User: What surface of the target does this nanobody cover? The target is a Cof-type HAD-IIB family hydrolase from Bacillota.

Target: MSEKILFTDMDGTLLTSRKTVSPALAGLISEMIAAGHHLVLSSGRTLPSILSSAKKAGLLYPDTLIIAVNGNLVYDCKNQKALLEKTVPVPICRGIIDLAHAYGLHIQSYDDSRVVCEKEGPELSFYQKSTGLSAVLTDDIMGYIGHSPHKLLAIDLKNKNRLLSLQKDILSLYGDTVTAIFSCDQYLEVFDKTAGKGNALRFVCDHLGIPVSDSVAAGDAENDISMLDSAGVAVAMANAPQEVKVHADFITRADNDHDGLGEAILRYFL

Starting nanobody: DVQLQASGGGSVQAGGSLRLSCVASQNLSIFPKVGWYRQVPGSQRERVALIYDGVTSYAGSVEGRFTISRDNAKNSIYLQMNNLKPEDSAVYYCRASDGDVYWGQGTQVTVSS

This is the structural model for those sequences.
Amino acid sequence: MSEKILFTDMDGTLLTSRKTVSPALAGLISEMIAAGHHLVLSSGRTLPSILSSAKKAGLLYPDTLIIAVNGNLVYDCKNQKALLEKTVPVPICRGIIDLAHAYGLHIQSYDDSRVVCEKEGPELSFYQKSTGLSAVLTDDIMGYIGHSPHKLLAIDLKNKNRLLSLQKDILSLYGDTVTAIFSCDQYLEVFDKTAGKGNALRFVCDHLGIPVSDSVAAGDAENDISMLDSAGVAVAMANAPQEVKVHADFITRADNDHDGLGEAILRYFL
Amino acid sequence: DVQLQASGGGSVQAGGSLRLSCVASQNLSIFPKVGWYRQVPGSQRERVALIYDGVTSYAGSVEGRFTISRDNAKNSIYLQMNNLKPEDSAVYYCRASDGDVYWGQGTQVTVSS
């Protein structure tokens, strides 16, 4: 009856492991929209990566809003403009890059449409395969970018221990300005402390004039916890780790490869 | 159709303790998730503590000081609050969920320095 909003993470939630949306799930989303409800895509990815995946999946409805870069950017697809934008100061970015070097970790940032990092390697290849983004190699990431970026990303494909150590140091030194969270076991994401999917959710609810109590958020990772805690109803995917599931009101029976999100759409919107 | 009645709030000096209680009108055991949230006027409601099927989660600001528990036989959810600080002052709300969400009306906690 009243308009509701579905805030959904993409990787591990809306998208299958092959980065697709099944025809059945796409059909449920279309029914939800036809019923007068709203879709908001919410992701750690950059805006170009989200738009590419959403276009391929047929998810770019006229009124779709996008929470990109873990809430650092809220984008209005209809009017093709940013509604909210947050960045990390350049001196702090340089400090974080130096910490990553001390641990021997891959570190990258972004120039609007491309990955900016120092070297080719398995970490960059892994990231490019999942996102489709091109890369620029440079000796000076921040010098190439020339302005404050939305985020940095550290990658370790072997184990989480060096990333956990990096996370601790970043929060100790810069925790008043930035936050550092995992979007998956291999990715430590660093962005403005006042950003985050939860704050972006509240911003979108206010922008649309829809109470937070009429929002449903779905996710599967640590970077979704703030969104799950902020929404009226929290949905965790079957494939989510236990520390995420404890935040949910509803846990899907099926994982992201078997249309688990469709269960939430049927229960809360249809 | 489920009502949650929160109680046990009050005024206490910093370093003190309070125990909040929340009584459900129906069988609490049907709710896999229960929790406590708090809200300061002009701010948004924030998570304090949750139980999902015996697994607990705490906000970082209260970990080590607060303990959530449930007693299904008494249809009750509890929050033991120790070493209280002025920043813990808020209205505390209990919440239960079985996929549908139910809120208590809240109980005021005031901690003076």
């Amino acid at each position: 009856m009243s308009e509701k909003i579905l805030f959904t993470d993409m990787d591990g939630t809306l998208l299958t492991s092959r980065k697709t949306v099944s025809p059945a799930l796409a059909g449920l989303i279309s029914e939800m929209i036809a019923a007068g409800h709203h879709l908001v895509l919410s992701s750690g990815r950059t805006l170009p990566s989200i738009l590419s995946s959403a276009k391929k999946a047929g998810l770019l409805y006229p009124d779709t809003l996008i929470i990109a870069v873990n809430g650092n950017l809220v984008y209005d697809c209809k009017n093709q403009k940013a509604l909210l934008e947050k960045t990390v100061p350049v001196p702090i970015c340089r400090g974080i890059i130096d910490l990553a070097h001390a641990y021997g970790l891959h570190i990258q940032s972004y120039d609007d449409s491309r990955v900016v990092c120092e070297k080719e390697g398995p970490e960059l290849s892994f990231y490019q395969k999942s996102t489709g983004l091109s890369a620029v190699l440079t000796d000076d990431i921040m010098g190439y970018i020339g302005h404050s970026p939305h985020k940095l990303l550290a990658i370790d494909l072997k184990n989480k221990n060096r990333l956990l150590s990096l996370q601790k140091d970043i929060l100790s030194l810069y925790g008043d300005t930035v936050t550092a969270i995992f979007s998956c076991d291999q990715y430590l994401e660093v962005f403005d402390k006042t950003a985050g999917k939860g704050n972006a959710l509240r911003f979108v609810c206010d922008h649309l004039g829809i109470p937070v109590s009429d929002s449903v958020a779905a996710g599967d990772a640590e970077n979704d916890i703030s969104m799950l805690d902020s929404a009226g109803v929290a949905v965790a995917m079957a494939n989510a780790p236990q520390e995420v599931k404890v935040h949910a009101d509803f846990i899907t029976r099926a994982d992201n490869d078997h249309d688990g999100l469709g269960e939430a759409i049927l229960r809360y919107f249809l | 159709d489920v009502q949650l009645q929160a109680s046990g709030g009050g005024s206490v000096q910093a370093g003190g303790s309070l125990r909040l209680s929340c009584v459900a009108s129906q069988n609490l055991s049907i709710f896999p998730k229960v929790g406590w949230y708090r809200q300061v006027p002009g701010s948004q409601r924030e998570r304090v503590a949750l139980i999902y099927d015996g697994v607990t989660s705490y906000a970082g600001s209260v970990e080590g000081r607060f303990t959530i528990s449930r007693d299904n036989a008494k249809n009750s959810i509890y929050l033991q609050m120790n070493n209280l600080k002025p920043e813990d002052s808020a209205v505390y709300y209990c919440r239960a969920s079985d996929g549908d969400v139910y809120w208590g009306q809240g109980t005021q906690v005031t901690v003076s320095s």

Reply: It covers a patch running from helical Val246 and His247 through the loop carrying Ala248, Asp249 and Ile251, flanked by Arg202, Asp229, Gly232, Arg267 and Tyr268. Numbering is sequential along each chain. The structures and binding effects, however plausible, are computed rather than measured.

User: What does V101D do?

Reply: Computed binding goes down sharply. Val101 in CDR3 rests against the target's Asp249, so an aspartate there probably brings repulsion. The variant has no reliably modelled pose.

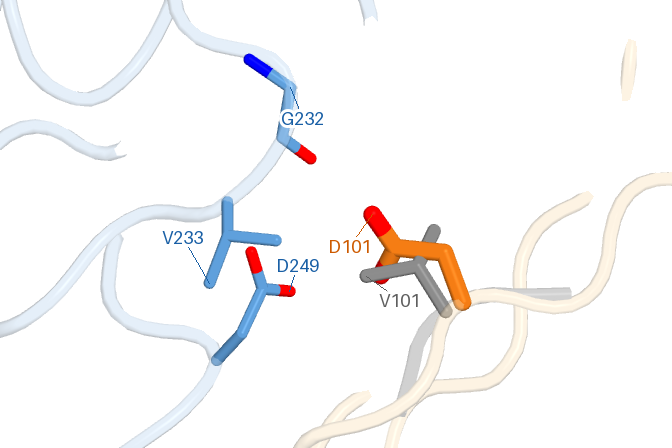
V101D on the earlier pose near target Gly232, Val233 and Asp249, with the old side chain gray, the new orange and target residues blue. Only one of the repeated predictions is pictured each time, with dashes for its possible hydrogen bonds; some don't hold up in repeat predictions, and the text doesn't count them.

User: And Y52L+S57G+R95H?

Reply: It ranks far lower. In CDR2, Tyr52 touches target Val246 and Ile251, and Ser57 touches Val246. Arg95 in CDR3 pairs with Asp249 and hydrogen-bonds to the Gly232 backbone. The new contacts are uncertain, and no single swap can be blamed.

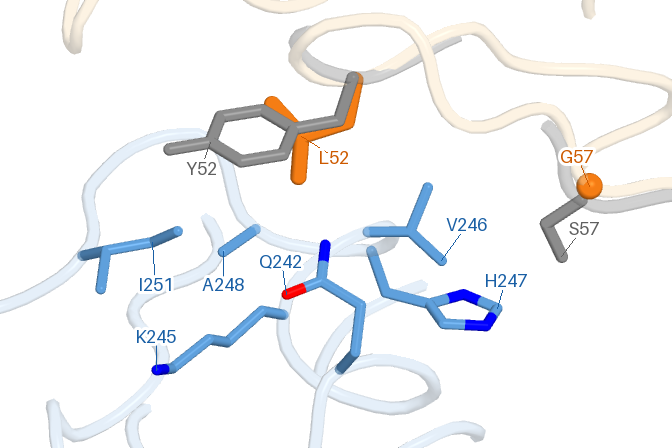
Y52L and S57G on the earlier pose, near target Val246 and Ile251.

User: How about G99N?

Reply: This is a much poorer predicted binder. The backbone of CDR3's Gly99 hydrogen-bonds to target Tyr268 and the Asp249 backbone. Such a close approach may leave no room for a side chain, though the variant's placement is unresolved.

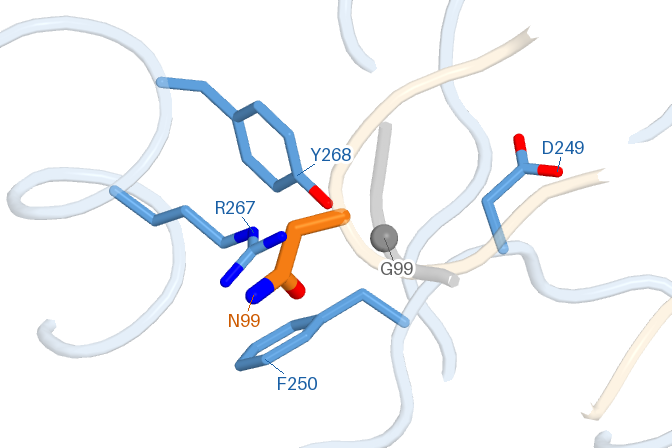
G99N on the earlier pose, near target Asp249 and Tyr268.

User: What happens with D98H?

Reply: It underperforms in silico. Asp98 in CDR3 only grazes target Asp249 and Arg267, and histidine yields no dependable pose, so contacts don't explain the drop.

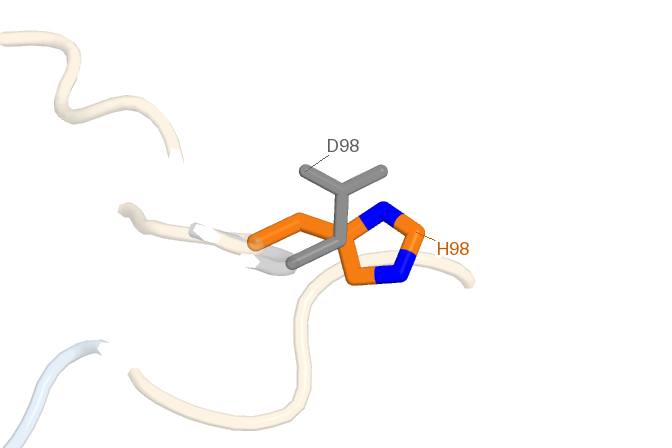
D98H, with no target residue near enough to draw.

User: And K33S+Y52H+G99R?

Reply: Computed binding falls steeply. Lys33 in CDR1 forms a salt bridge with target Asp249 and hydrogen-bonds to the His247 and Ala248 backbones. Serine lacks that reach and charge, but the other swaps may also hurt, and the new arrangement is unclear.

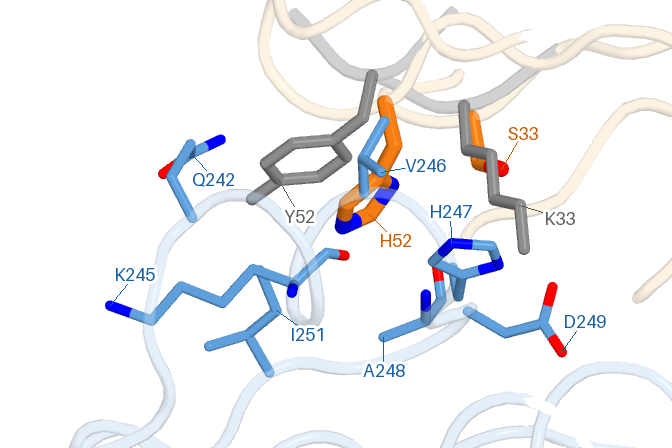
Y52H and K33S on the earlier pose, near target Val246, His247, Ala248 and Asp249.

User: What about D98L?

Reply: It ranks far lower, with no trustworthy pose. Since the binder's Asp98 hardly meets the target, it might instead support the loop's shape or charge balance.

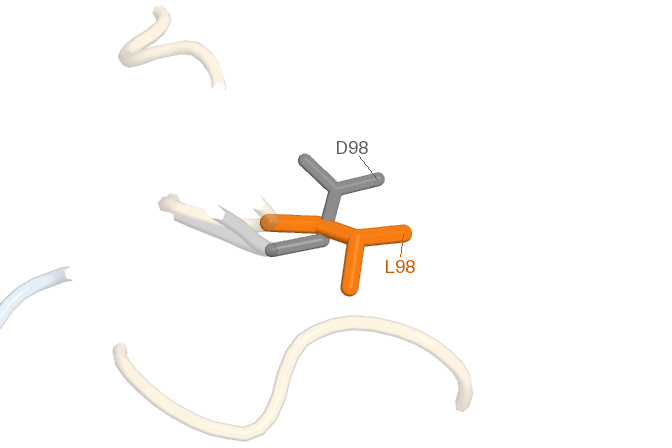
D98L on the earlier pose, with no target residue in drawing range.

User: How does G99S fare?

Reply: It is predicted to weaken binding greatly. The variant cannot be placed reliably, and with even small serine disfavored, the backbone bonds to target Asp249 and Tyr268 may need glycine's size or flexibility.

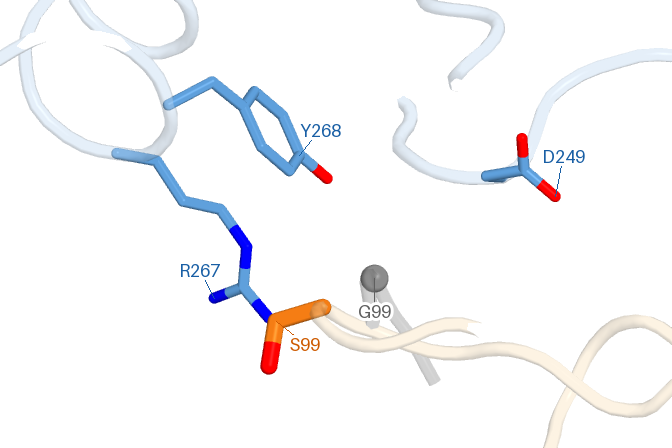
G99S on the earlier pose, near target Asp249, Arg267 and Tyr268.

User: And S57I+S97H+V101T?

Reply: This variant is a poorer predicted binder. It removes the CDR3 Ser97 hydroxyl, the likely source of a hydrogen bond to target Asp249, and alters residues touching Val246 and Asp249. Its pose is uncertain, and the effects cannot be separated.

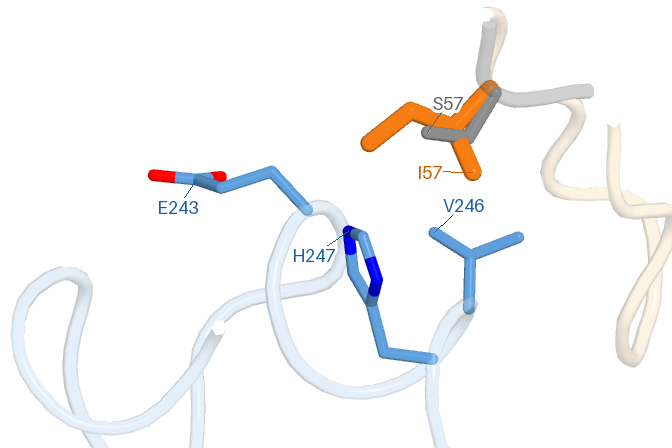
S57I on the earlier pose, near target Glu243, Val246 and His247.

User: What does K33E do?

Reply: It underperforms heavily in silico. No convincing pose emerges, but reversing the charge presumably turns the salt bridge with target Asp249 into repulsion, and glutamate cannot donate lysine's hydrogen bonds.

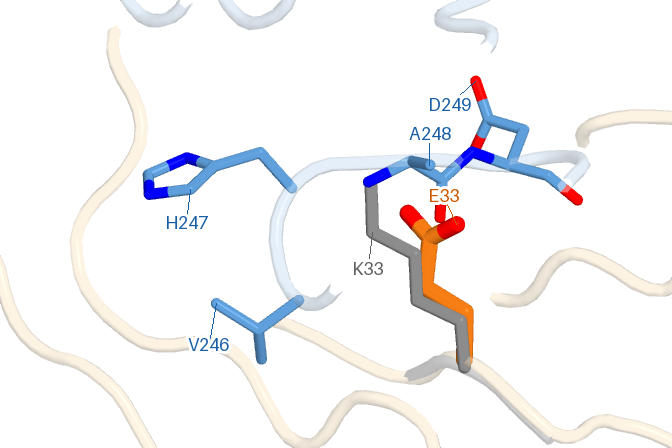
K33E on the earlier pose, near target His247, Ala248 and Asp249.

User: How about Y52Q?

Reply: Computed binding goes far down. Glutamine may be too small to replace the ring lying against target Val246 and Ile251, although its own contacts are unresolved.

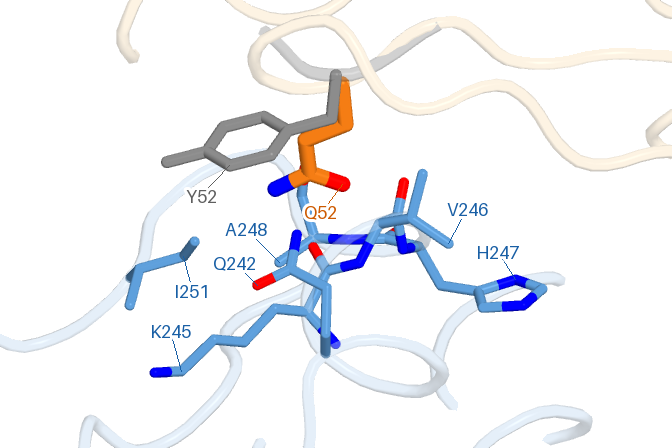
Y52Q on the earlier pose, near target Val246 and Ile251.

User: And L50N?

Reply: It outperforms the starting nanobody in silico and becomes the working design. Leu50 in CDR2 leans on target His247, whereas asparagine hydrogen-bonds to the Val246 backbone. An amide probably suits this helix end, where backbone carbonyls often lack partners.

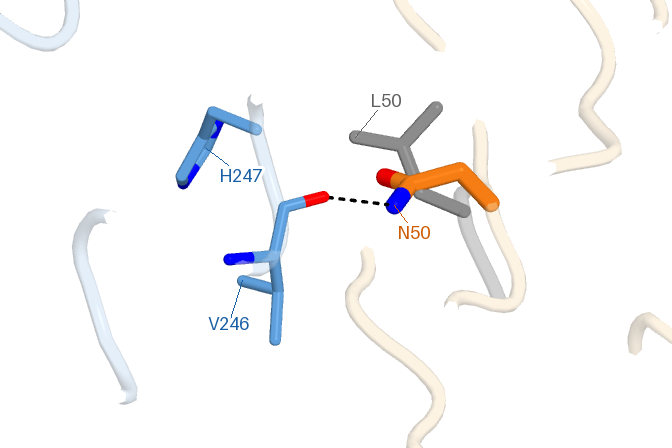
L50N beside target Val246 and His247.

User: What happens with F31L+Y52R+V55D?

Reply: It ranks far higher, so these swaps join L50N in the working design. Arg52 keeps tyrosine's contacts with target Val246 and Ile251 and adds a hydrogen bond to the Ala248 backbone, fitting its long hydrocarbon stem and polar tip. In CDR2, Asp55 trades valine's contact with Val246 for a hydrogen bond to target Gln242. The binder's Lys33 also settles against Asp249. Position 31 in CDR1 makes no lasting contact before or after. The new bonds plausibly help, but no swap is tested alone.

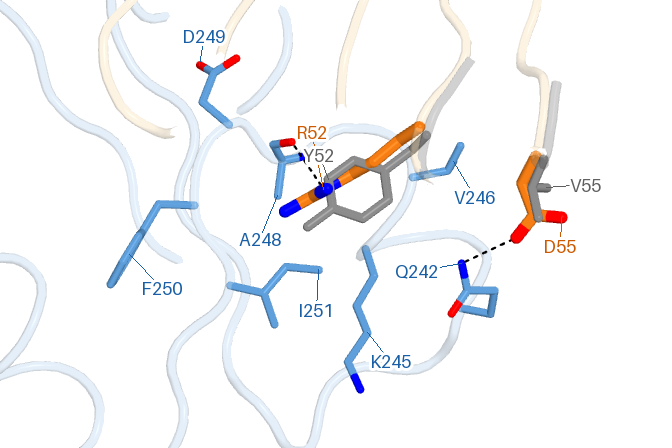
Y52R and V55D among target Gln242, Val246, Ala248 and Ile251.

User: How does R52L fare?

Reply: It is a much poorer predicted binder than the working design. Leucine still touches target Val246 but loses Ile251 and the Ala248 bond, and the binder's Lys33 no longer presses against Asp249. Hydrophobicity alone seems insufficient without arginine's reach and hydrogen bonding.

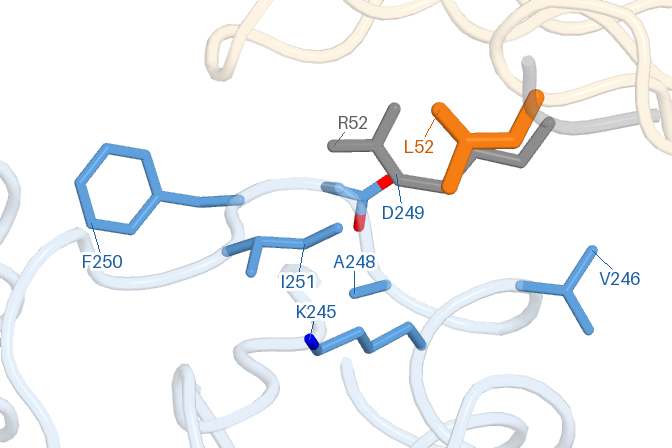
R52L near target Val246, Ala248 and Ile251.

User: And D98I?

Reply: Computed binding drops sharply. In the working design, Asp98 hydrogen-bonds through its backbone to target Arg267. Branched isoleucine might distort the loop, but without a credible pose that remains a guess.

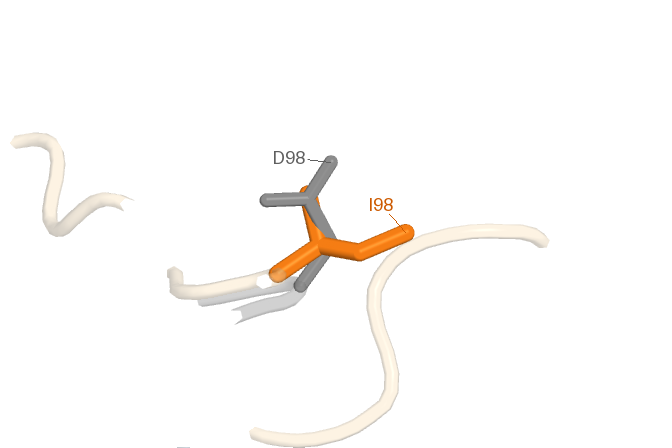
D98I on the earlier pose, with no target residue close enough to show.

User: What about S97E?

Reply: This swap is predicted to weaken binding substantially. The binder's Ser97 nestles against target Asp249 and hydrogen-bonds to it. Glutamate probably crowds and repels that carboxylate, though the variant's position is uncertain.

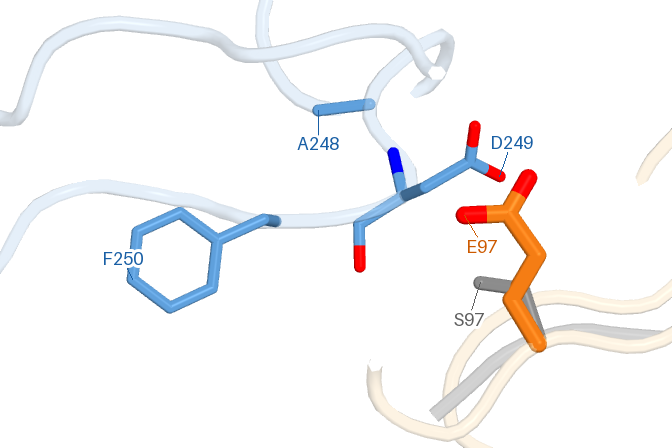
S97E on the earlier pose, near target Ala248, Asp249 and Phe250.

User: And R95D+G99N+D100S?

Reply: It ranks far lower, and the modelled nanobody shifts elsewhere. CDR3 gives up Arg95's salt bridge to target Asp249, Gly99's backbone bonds and Asp100's salt bridge to target Arg267. Asp95 now pairs with target Arg114 but sits near like-charged Asp111. Asn99 meets target Ser113, Gly132, Leu133 and Ser134, while Ser100 has no stable partner. Together, the swaps probably undo the original anchoring.

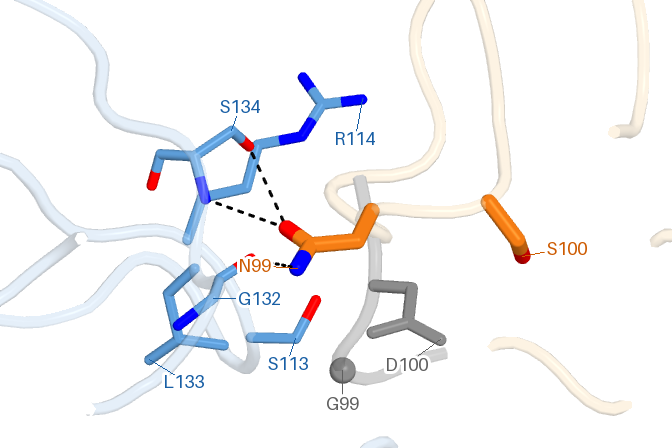
G99N and D100S, with the old binder laid onto the new pose, near target Ser113, Arg114, Gly132, Leu133 and Ser134.

User: Which design ranks highest, and what does this target want?

Reply: The working design carrying F31L+L50N+Y52R+V55D, a far better predicted binder than the start, with a confidently modelled interface: DVQLQASGGGSVQAGGSLRLSCVASQNLSILPKVGWYRQVPGSQRERVANIRDGDTSYAGSVEGRFTISRDNAKNSIYLQMNNLKPEDSAVYYCRASDGDVYWGQGTQVTVSS

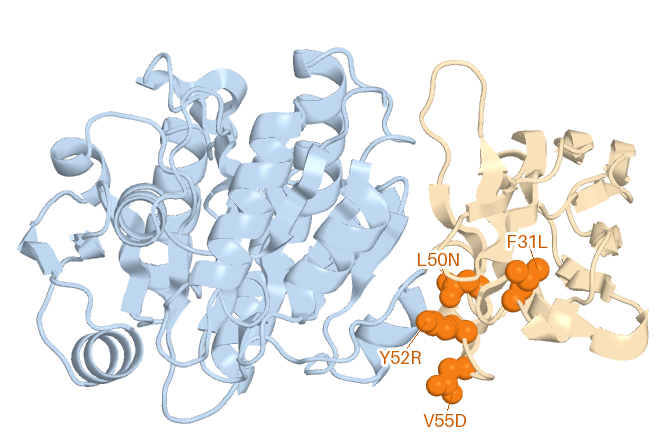
The final complex, with the target pale blue, the binder pale orange and side chains differing from the start as orange spheres.

The predictions favor surrounding target Asp249 with positive charges and hydrogen-bond donors, supplied by the binder's Lys33, Arg95 and small Ser97. In CDR3 they also favor keeping Gly99 for close backbone pairing, Val101, and Asp98, whose role is less clear. Salt bridges from binder Asp100 and framework Arg47 to target Arg267 and Asp229 persist, though neither is tested alone.

Around target Val246, they favor CDR2 side chains that hydrogen-bond: asparagine at 50, a long arginine at 52 that also reaches Ile251, and possibly aspartate at 55. They disfavor acidic residues at binder positions 33, 97 and 101, side chains at 99, histidine or hydrophobic residues at 98, and shorter residues such as leucine or glutamine at 52.